The target is acyl carrier protein from a Gammaproteobacteria bacterium.

Target sequence: MSQQIEDYIVTHIAERRGIAEGEVDRQADMFENGYIDSLAVFNMILLLEERFGVRLTEQTLVDPSIYTVHGLAATIGRQIAGT

Starting nanobody, numbered sequentially along the chain: QVQLVESGGGLVQAGGSLRLSCAASGYSISNFVMGWYRQAPGKERELVAGINDYGDRTYYADSVKGRFTISRDNAKNTVYLQMNSLKPEDTAVYYCAAERAQRGGTTYWGQGTQVTVSS

Backbone model:
Amino acid sequence: MSQQIEDYIVTHIAERRGIAEGEVDRQADMFENGYIDSLAVFNMILLLEERFGVRLTEQTLVDPSIYTVHGLAATIGRQIAGT
Amino acid sequence: QVQLVESGGGLVQAGGSLRLSCAASGYSISNFVMGWYRQAPGKERELVAGINDYGDRTYYADSVKGRFTISRDNAKNTVYLQMNSLKPEDTAVYYCAAERAQRGGTTYWGQGTQVTVSS
Repeated sequence: MSQQIEDYIVTHIAERRGIAEGEVDRQADMFENGYIDSLAVFNMILLLEERFGVRLTEQTLVDPSIYTVHGLAATIGRQIAGT
Repeated sequence: QVQLVESGGGLVQAGGSLRLSCAASGYSISNFVMGWYRQAPGKERELVAGINDYGDRTYYADSVKGRFTISRDNAKNTVYLQMNSLKPEDTAVYYCAAERAQRGGTTYWGQGTQVTVSS
């Protein structure tokens, strides 16, 4: 579940940046590495909510753990499992 | 190409209000996520508000929550930022930005409008 979500996010970032999926560091902070800016993160979160049928709360969105691909995927995976 | 033109900036006293408008042309914004950024001198540009293509989801930075409201009127191809209870630290150039919903892509930027809040 979480790996599938992680792979989806990586594909999105790679397409957006025009880079290979293997160049996306899943553990690095997405903002500090220049993968994505704030509007693009907002847009991506909306896409993920639609794709995986979840709604991220404001409390979840301010949690620093979602700043990495791995952490965001894990957060979404936990939300899916709790439904 | 989407072209974005901001208006409504100016000088305002602390505690006052301004309403910014972002008129889009070239393409309909109905398939775009829209946002307002600001950049103060010597600071990084920051997203202060965002709104999805349907207008039913919004984002606000903590520093502006409860004071700023983003809205859109797709029929007029325009996005607004209502700024209330303005503070000197809100002084910045405000930029409208647009990105295609879903996959994203190129971010389109306006030229910016200056907002100055005096104490």

Every structure and outcome here is a computed prediction, with no laboratory measurement behind it.

## Variant 1: Q102R and G105K

For the Q102R and G105K variant, predicted binding affinity improves. Both substitutions sit in the binder's third binding loop, CDR3. Gln102 hydrogen-bonds to the target's Glu50, and Arg102 turns that into a salt bridge while keeping the backbone hydrogen bond to target Asn43. Gly105 only grazes target Arg16, whereas Lys105 rests against it and pairs with target Glu15.

Each new positive charge finds an acidic partner, which plausibly explains the gain, though neither can be credited alone. This variant becomes the working design.

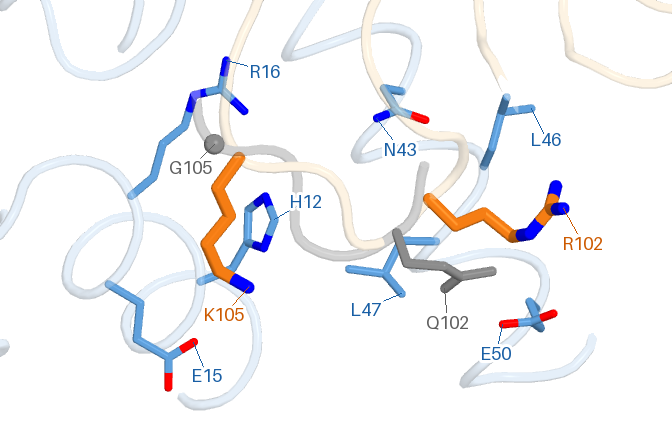
Q102R and G105K beside target Glu15, Arg16, Asn43 and Glu50, with old side chains in gray, new ones in orange and target residues in blue. Each close-up shows one of several predicted models, with close polar atoms joined by dashes; only those that persist from model to model count as bonds in the text.

## Variant 2: E99K and K105N

The E99K and K105N variant is predicted to bind the target far worse. In the working design's CDR3, Glu99 forms a salt bridge with target Arg16 and a hydrogen bond with target Asn43, while Lys105 pairs with target Glu15. The variant yields no reliable complex to inspect. Lys99 would probably repel Arg16, and neutral Asn105 cannot form a salt bridge. Neither substitution is kept.

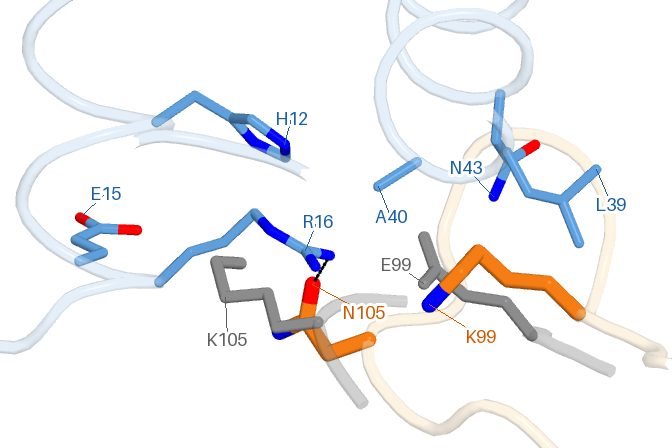
E99K and K105N with target Glu15, Arg16 and Asn43.

## Variant 3: R103W

Engineered into the working design, R103W loosens predicted binding. Arginine and tryptophan both lie against target Leu47 from this CDR3 position, so the large ring finds no new partner. Nearby, binder Lys105 loses its salt bridge to target Glu15, and binder Arg102 loses contact with target Leu46. Tryptophan may be nudging the loop out of place, and Arg103 stays.

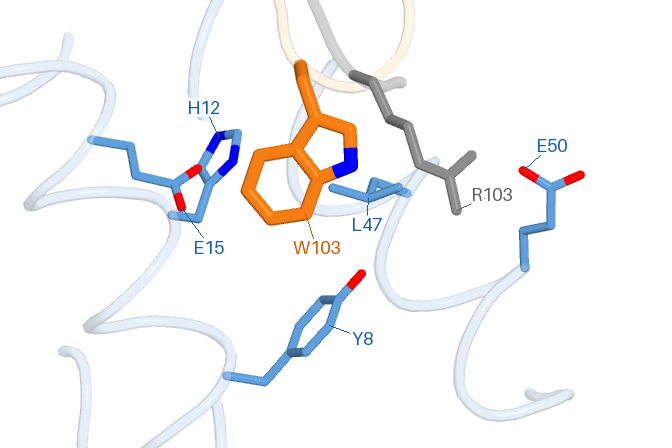
R103W with target Tyr8, His12, Glu15, Leu47 and Glu50.

## Variant 4: R100W and A101Y

With R100W and A101Y in place, the binder is predicted to underperform the working design. Position 100 holds target Asn43 through its backbone, and tryptophan preserves that bond. Ala101 hardly reaches the target, while Tyr101 meets target Leu46 and Leu47 and hydrogen-bonds to Glu50.

However, binder Arg102 loses its backbone bond to Asn43 and its contact with Leu46. The added bulk in CDR3 seems to win contacts at a neighbor's expense, and the pair is dropped.

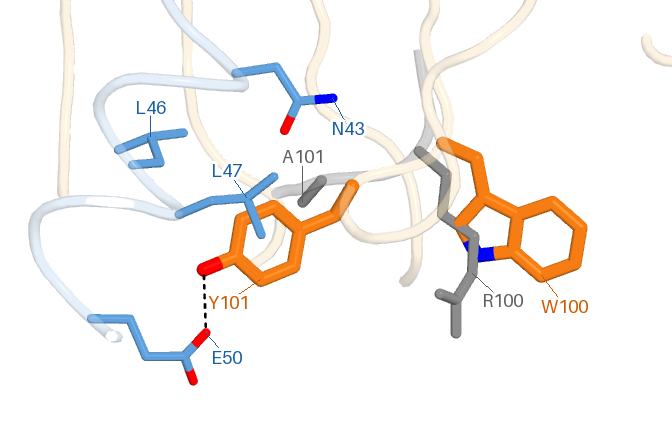
R100W and A101Y with target Asn43, Leu46, Leu47 and Glu50.

## Variant 5: M34T and E99D

For the M34T and E99D variant, computed affinity improves. Position 34 in CDR1 only brushes target Leu39, before and after. Asp99 keeps the links that Glu99 makes to target Arg16 and Asn43, using a side chain one carbon shorter. Elsewhere, the binder's framework Tyr37 settles against target Ser38 and hydrogen-bonds to its backbone, although binder Arg102 gives up some packing.

The shorter acid may let the binder sit more snugly, but Thr34 could also contribute. Both enter the working design.

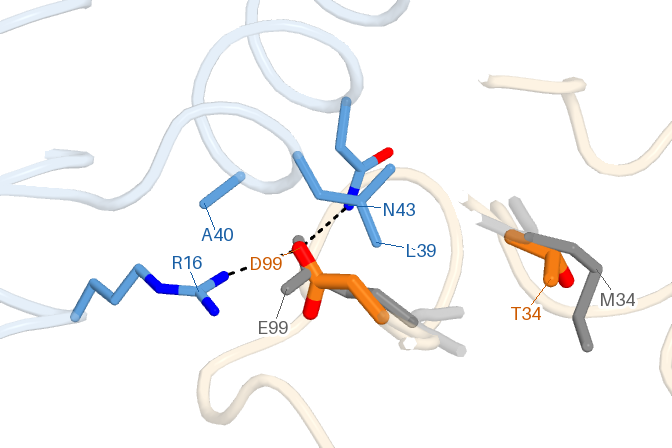
M34T and E99D with target Arg16, Leu39, Ala40 and Asn43.

## Variant 6: D99E and K105S

The D99E and K105S variant binds the target worse in the prediction. Glu99 still reaches target Arg16 and Asn43. Lys105 by now only skims Arg16, and serine does the same. Binder Tyr37 loses its recently acquired hold on target Ser38, and framework Leu47 parts from target Leu39.

This reversal supports a preference for aspartate at 99, although the accompanying serine prevents a clean test. Asp99 and Lys105 remain.

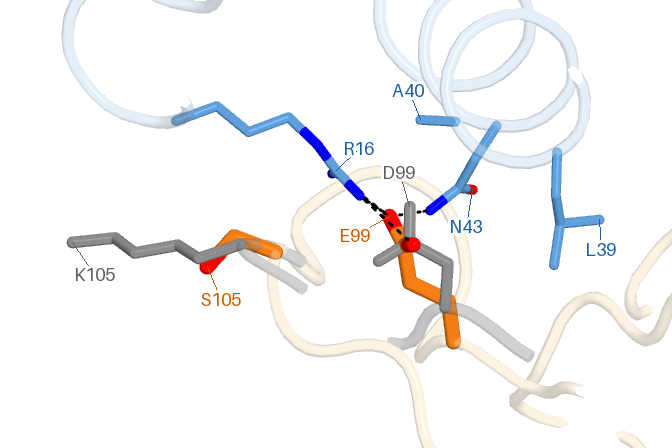
D99E and K105S with target Arg16, Leu39, Ala40 and Asn43.

## Variant 7: A97Y

Introducing A97Y into the working design sharply loosens predicted binding. Ala97 lies at the base of CDR3, just within reach of target Leu39. With tyrosine there, the binder cannot be placed on the target with confidence. A likely reason is that there is too little room for an aromatic ring, and alanine is retained.

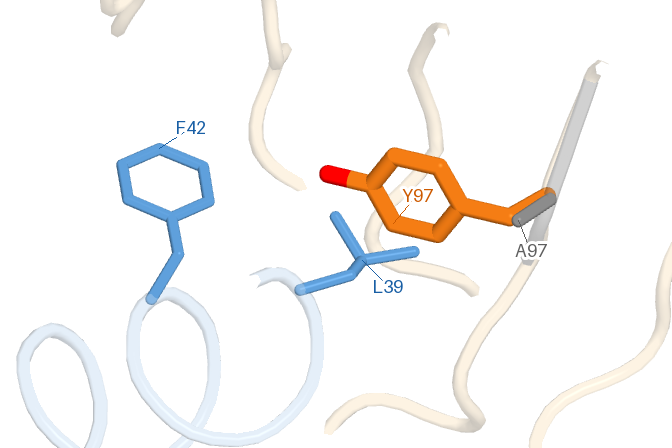
A97Y overlaid on the earlier design's pose, with target Leu39 and Phe42.

## Variant 8: D53E

With D53E in place, the binder outperforms the working design in predicted binding. The substitution lengthens an acidic side chain in CDR2 without changing its charge. Neither residue makes a consistent contact with the target, so the contacts do not explain the gain. Glu53 is carried forward.

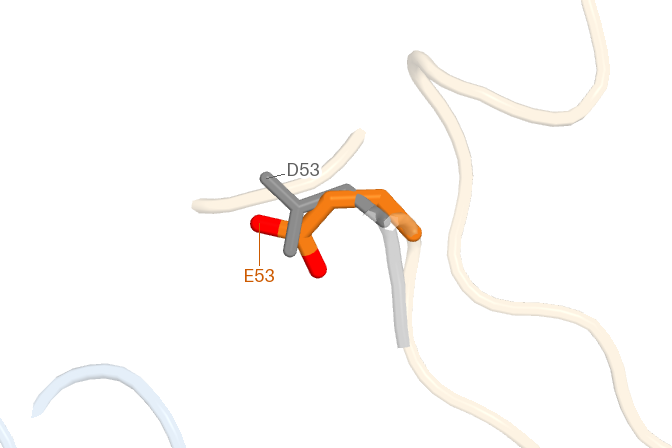
D53E, with no target residue near enough to be drawn.

## Variant 9: V33F and G50V

For the V33F and G50V variant, predicted affinity declines steeply. Val33 in CDR1 nestles against target Leu39, Phe42 and Asn43, and phenylalanine extends that reach to Leu46. In CDR2, Gly50 scarcely meets target Phe42, while valine presses on both Phe42 and Leu39.

Meanwhile, binder Tyr37 trades its packing and backbone bond at target Ser38 for a different hydrogen bond to that residue, and binder Leu47 loses target Leu39. The larger side chains may wedge the framework out of position despite their suitable hydrophobic chemistry. Both are discarded.

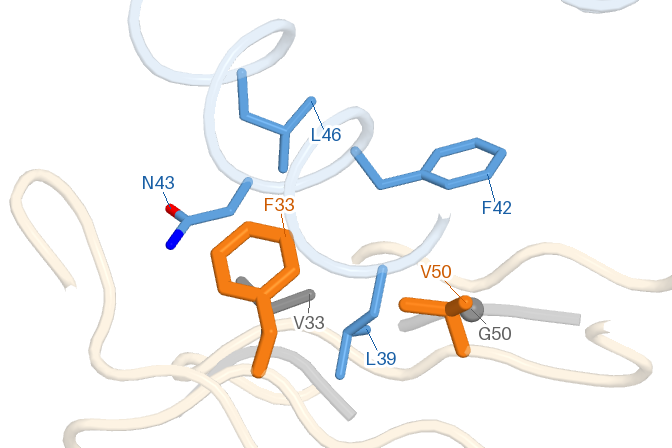
V33F and G50V with target Leu39, Phe42, Asn43 and Leu46.

## Variant 10: G50A and T58S

The G50A and T58S variant is predicted to bind about as well as the working design. Alanine adds a methyl group against target Phe42, while position 58, also in CDR2, stays at the fringe of that ring. Binder Leu47 again loses target Leu39, so the gain and loss may cancel. A small side chain appears tolerable at binder position 50, but the working design is unchanged.

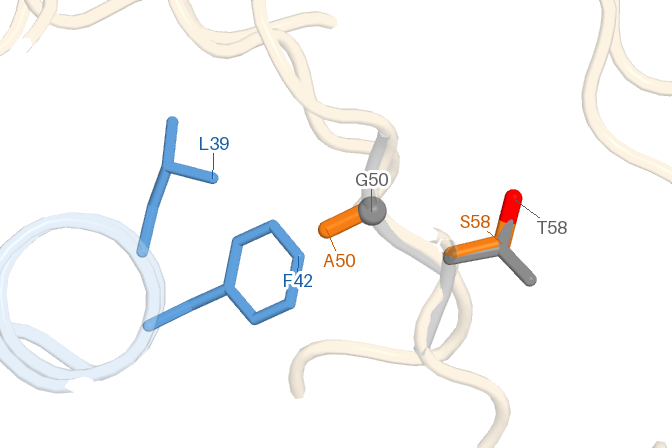
G50A and T58S with target Leu39 and Phe42.

## Variant 11: G50E and K105V

Built into the working design, G50E and K105V greatly weaken predicted binding. Binder Gly50 has only marginal contact with target Phe42, as does Lys105 with target Glu15 and Arg16. No dependable complex emerges for the variant. Forcing a charged glutamate into a tight hydrophobic spot is a plausible cause, though valine could also disturb CDR3. Neither is adopted.

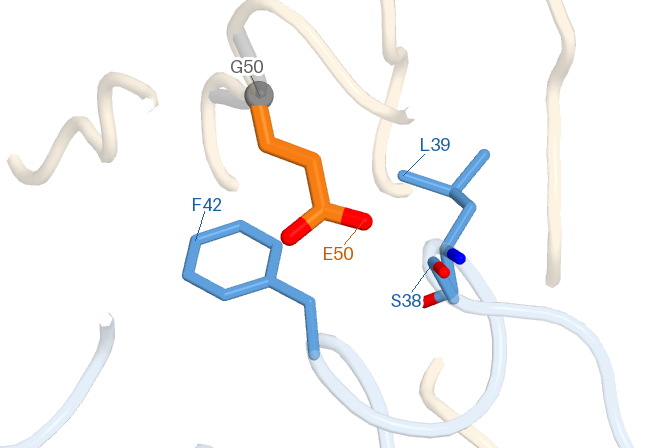
G50E overlaid on the earlier design's pose, with target Ser38, Leu39 and Phe42.

## Variant 12: R57Y and R100E

With R57Y and R100E in place, the binder is expected to fall far short of the working design. Arg57 in CDR2 lies along target Leu46 and the like-charged Arg55, forms a salt bridge with Glu49 and hydrogen-bonds to the backbone of Leu56. Binder Arg100 contributes a backbone bond to target Asn43.

The variant's placement is too uncertain to read contacts from. Tyrosine cannot replace the salt bridge, and reversing the charge at 100 may suit this acidic target poorly. Both arginines stay.

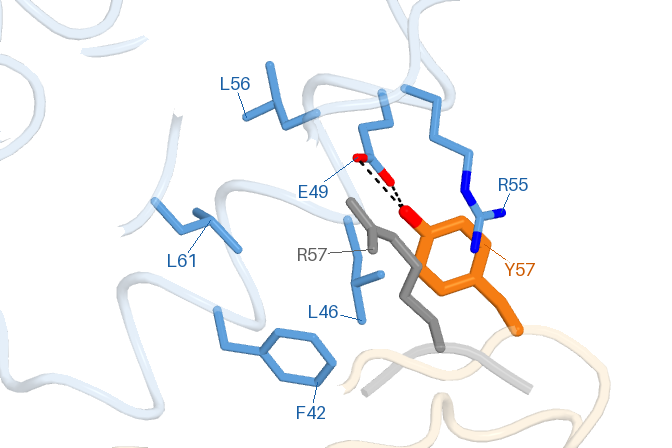
R57Y with target Leu46, Glu49, Arg55 and Leu56.

## Variant 13: R57I

For the R57I variant, modelled affinity declines sharply, and no convincing bound arrangement remains. This single substitution isolates position 57. Isoleucine could offer hydrophobic surface to target Leu46, but its side chain can neither pair with target Glu49 nor donate a hydrogen bond to the Leu56 backbone. Arginine's reach and charged tip appear to matter, even with target Arg55 close by, and Arg57 is kept.

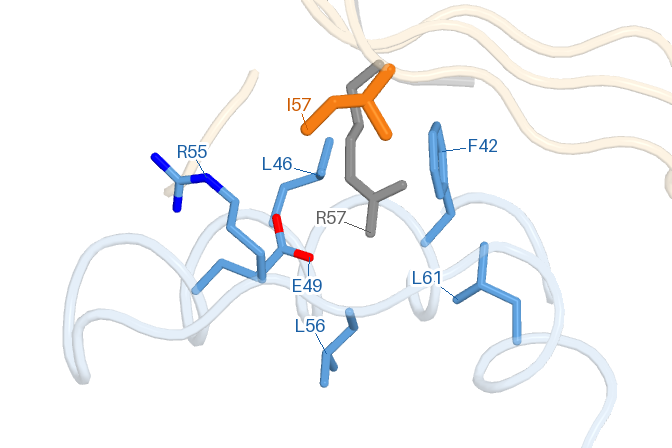
R57I with target Leu46, Glu49, Arg55 and Leu56.

## Variant 14: I51L and T107R

The I51L and T107R variant is computed to bind far worse. Position 51 in CDR2 has little contact with target Phe42 either way. Thr107 in CDR3 hydrogen-bonds to both Arg16 and Asp37 of the target. Arg107 gains a salt bridge to Asp37 and touches Leu39, but brings its positive charge close to Arg16. Binder Tyr37 also loses target Ser38, and binder Tyr59 loses target Leu61.

A small neutral hydroxyl probably suits a spot between opposite charges better, although an effect of Leu51 cannot be excluded. The pair is set aside.

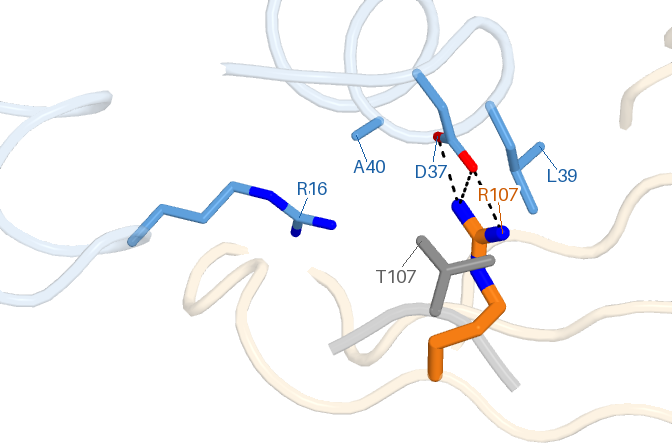
T107R with target Arg16, Asp37, Leu39 and Ala40.

## Variant 15: V33P and G50F

Engineered into the working design, V33P and G50F severely loosen predicted binding. Binder Val33 ordinarily fits against target Leu39, Phe42 and Asn43, with Gly50 at the edge of Phe42. The variant gives no trustworthy complex. Proline may distort CDR1, and phenylalanine may collide with the target where glycine leaves space. Neither goes forward.

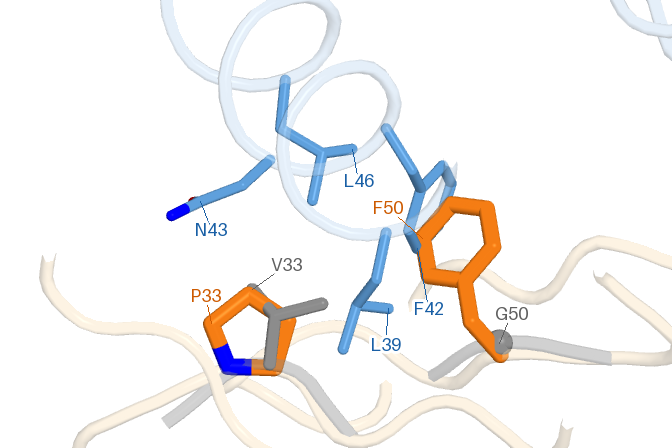
V33P and G50F overlaid on the earlier design's pose, with target Leu39, Phe42, Asn43 and Leu46.

## Variant 16: R57Y and Y59E

With R57Y and Y59E in place, the binder is predicted to underperform the working design by a wide margin. Arg57 supplies the salt bridge to target Glu49, and its CDR2 neighbor Tyr59 covers target Phe42, Leu61 and Val62. The variant has no well-defined position on the target. Glutamate is a poor chemical match for that hydrophobic patch, but losing Arg57 might be enough on its own. The working design keeps both original residues.

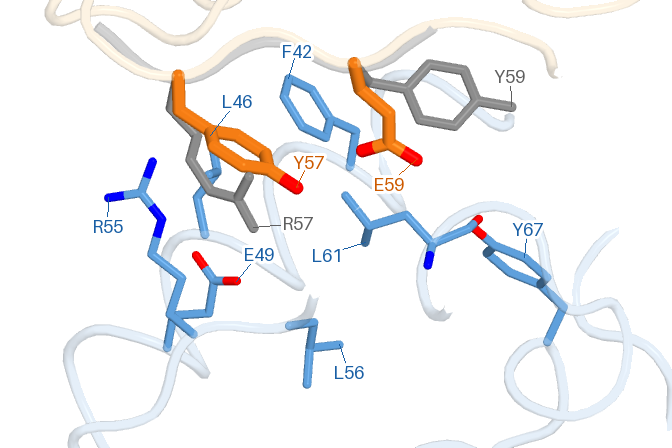
R57Y and Y59E overlaid on the earlier design's pose, with target Phe42, Glu49, Arg55 and Leu61.

## Variant 17: G35R

For the G35R variant, predicted affinity drops heavily. Gly35, at the end of CDR1, makes glancing contact with target Leu39, and arginine there leaves the binding geometry unresolved. A long, charged side chain probably finds neither room nor a partner beside that leucine. Gly35 stays.

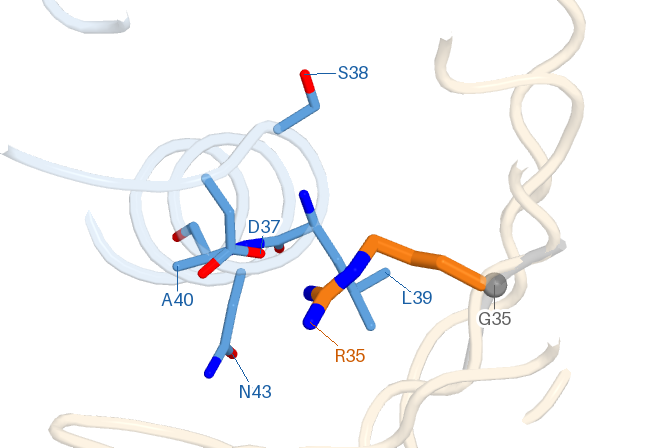
G35R overlaid on the earlier design's pose, with target Asp37, Ser38, Leu39 and Asn43.

## Variant 18: T34P and A98S

The T34P and A98S variant is predicted to bind the target worse. Both positions, in CDR1 and CDR3 respectively, remain at the margin of target Leu39. The change shows up at binder Val33, which exchanges its contact with target Leu39 for one with Leu46. That suggests an indirect shift in how the loops sit, which either substitution could cause. Neither is retained.

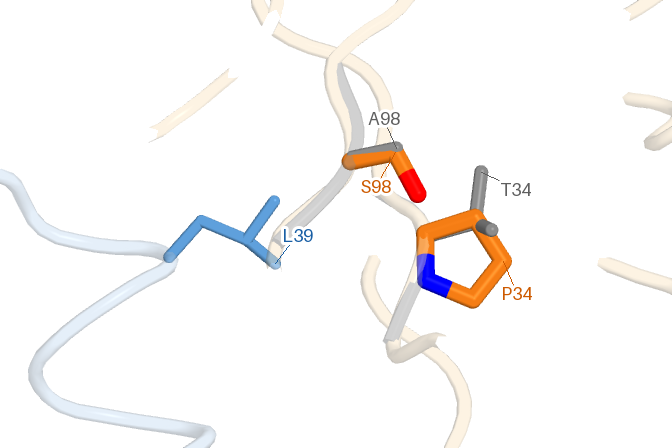
T34P and A98S with target Leu39.

## Variant 19: G104S and K105S

Added to the working design, G104S and K105S loosen predicted binding drastically. Gly104 in CDR3 hydrogen-bonds through its backbone to target Arg16, while Lys105 only grazes target Glu15 and Arg16. No credible complex is obtained with the two serines. Glycine may allow a backbone turn that serine resists, but the lost positive charge could matter too. Both substitutions are left out.

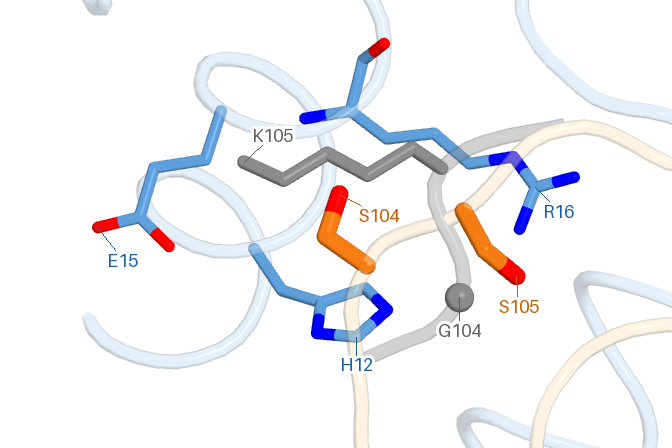
G104S and K105S overlaid on the earlier design's pose, with target His12, Glu15 and Arg16.

## The final design

The best design is variant 8, which carries M34T, D53E, E99D, Q102R and G105K. It is predicted to bind far better than the starting nanobody, and its interface is modelled with confidence.

Final sequence: QVQLVESGGGLVQAGGSLRLSCAASGYSISNFVTGWYRQAPGKERELVAGINEYGDRTYYADSVKGRFTISRDNAKNTVYLQMNSLKPEDTAVYYCAADRARRGKTTYWGQGTQVTVSS

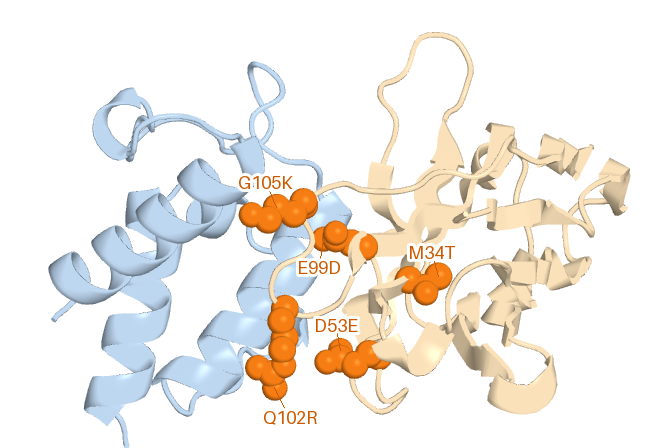
The whole final complex, with the target in pale blue, the binder in pale orange and side chains that differ from the start as orange spheres.

## What this target wants from a binder

The predictions favor a close hydrophobic fit around target Leu39 and Phe42, supplied by binder Val33, Tyr59 and the framework residues Tyr37 and Leu47. They also favor small residues at binder positions 35, 50 and 97. Sparse contact at these sites does not seem to mean spare room, although alanine at 50 is tolerated.

Around that center, the favored design matches charges: binder Arg57 with target Glu49, Arg102 with Glu50, Lys65 with Glu58, and Asp99 with Arg16. Arg57 has the most direct support, and aspartate appears preferable to glutamate at 99. CDR3 adds backbone hydrogen bonds from positions 100 and 102 to target Asn43 and from Gly104 to target Arg16, while the small, polar Thr107 bridges target Arg16 and Asp37. Binder Glu53 is favored for no visible reason, and every variant replacing Lys105 fares worse, though always with a second substitution.

The predictions disfavor bulk or charge in the hydrophobic center, positive charge at binder positions 99 or 107 beside target Arg16, and the variants with prolines in CDR1 or large aromatic rings in CDR3. Several of these lessons rest on paired substitutions, but they share a theme: a new contact often fails to raise predicted affinity when it displaces ones the binder already makes.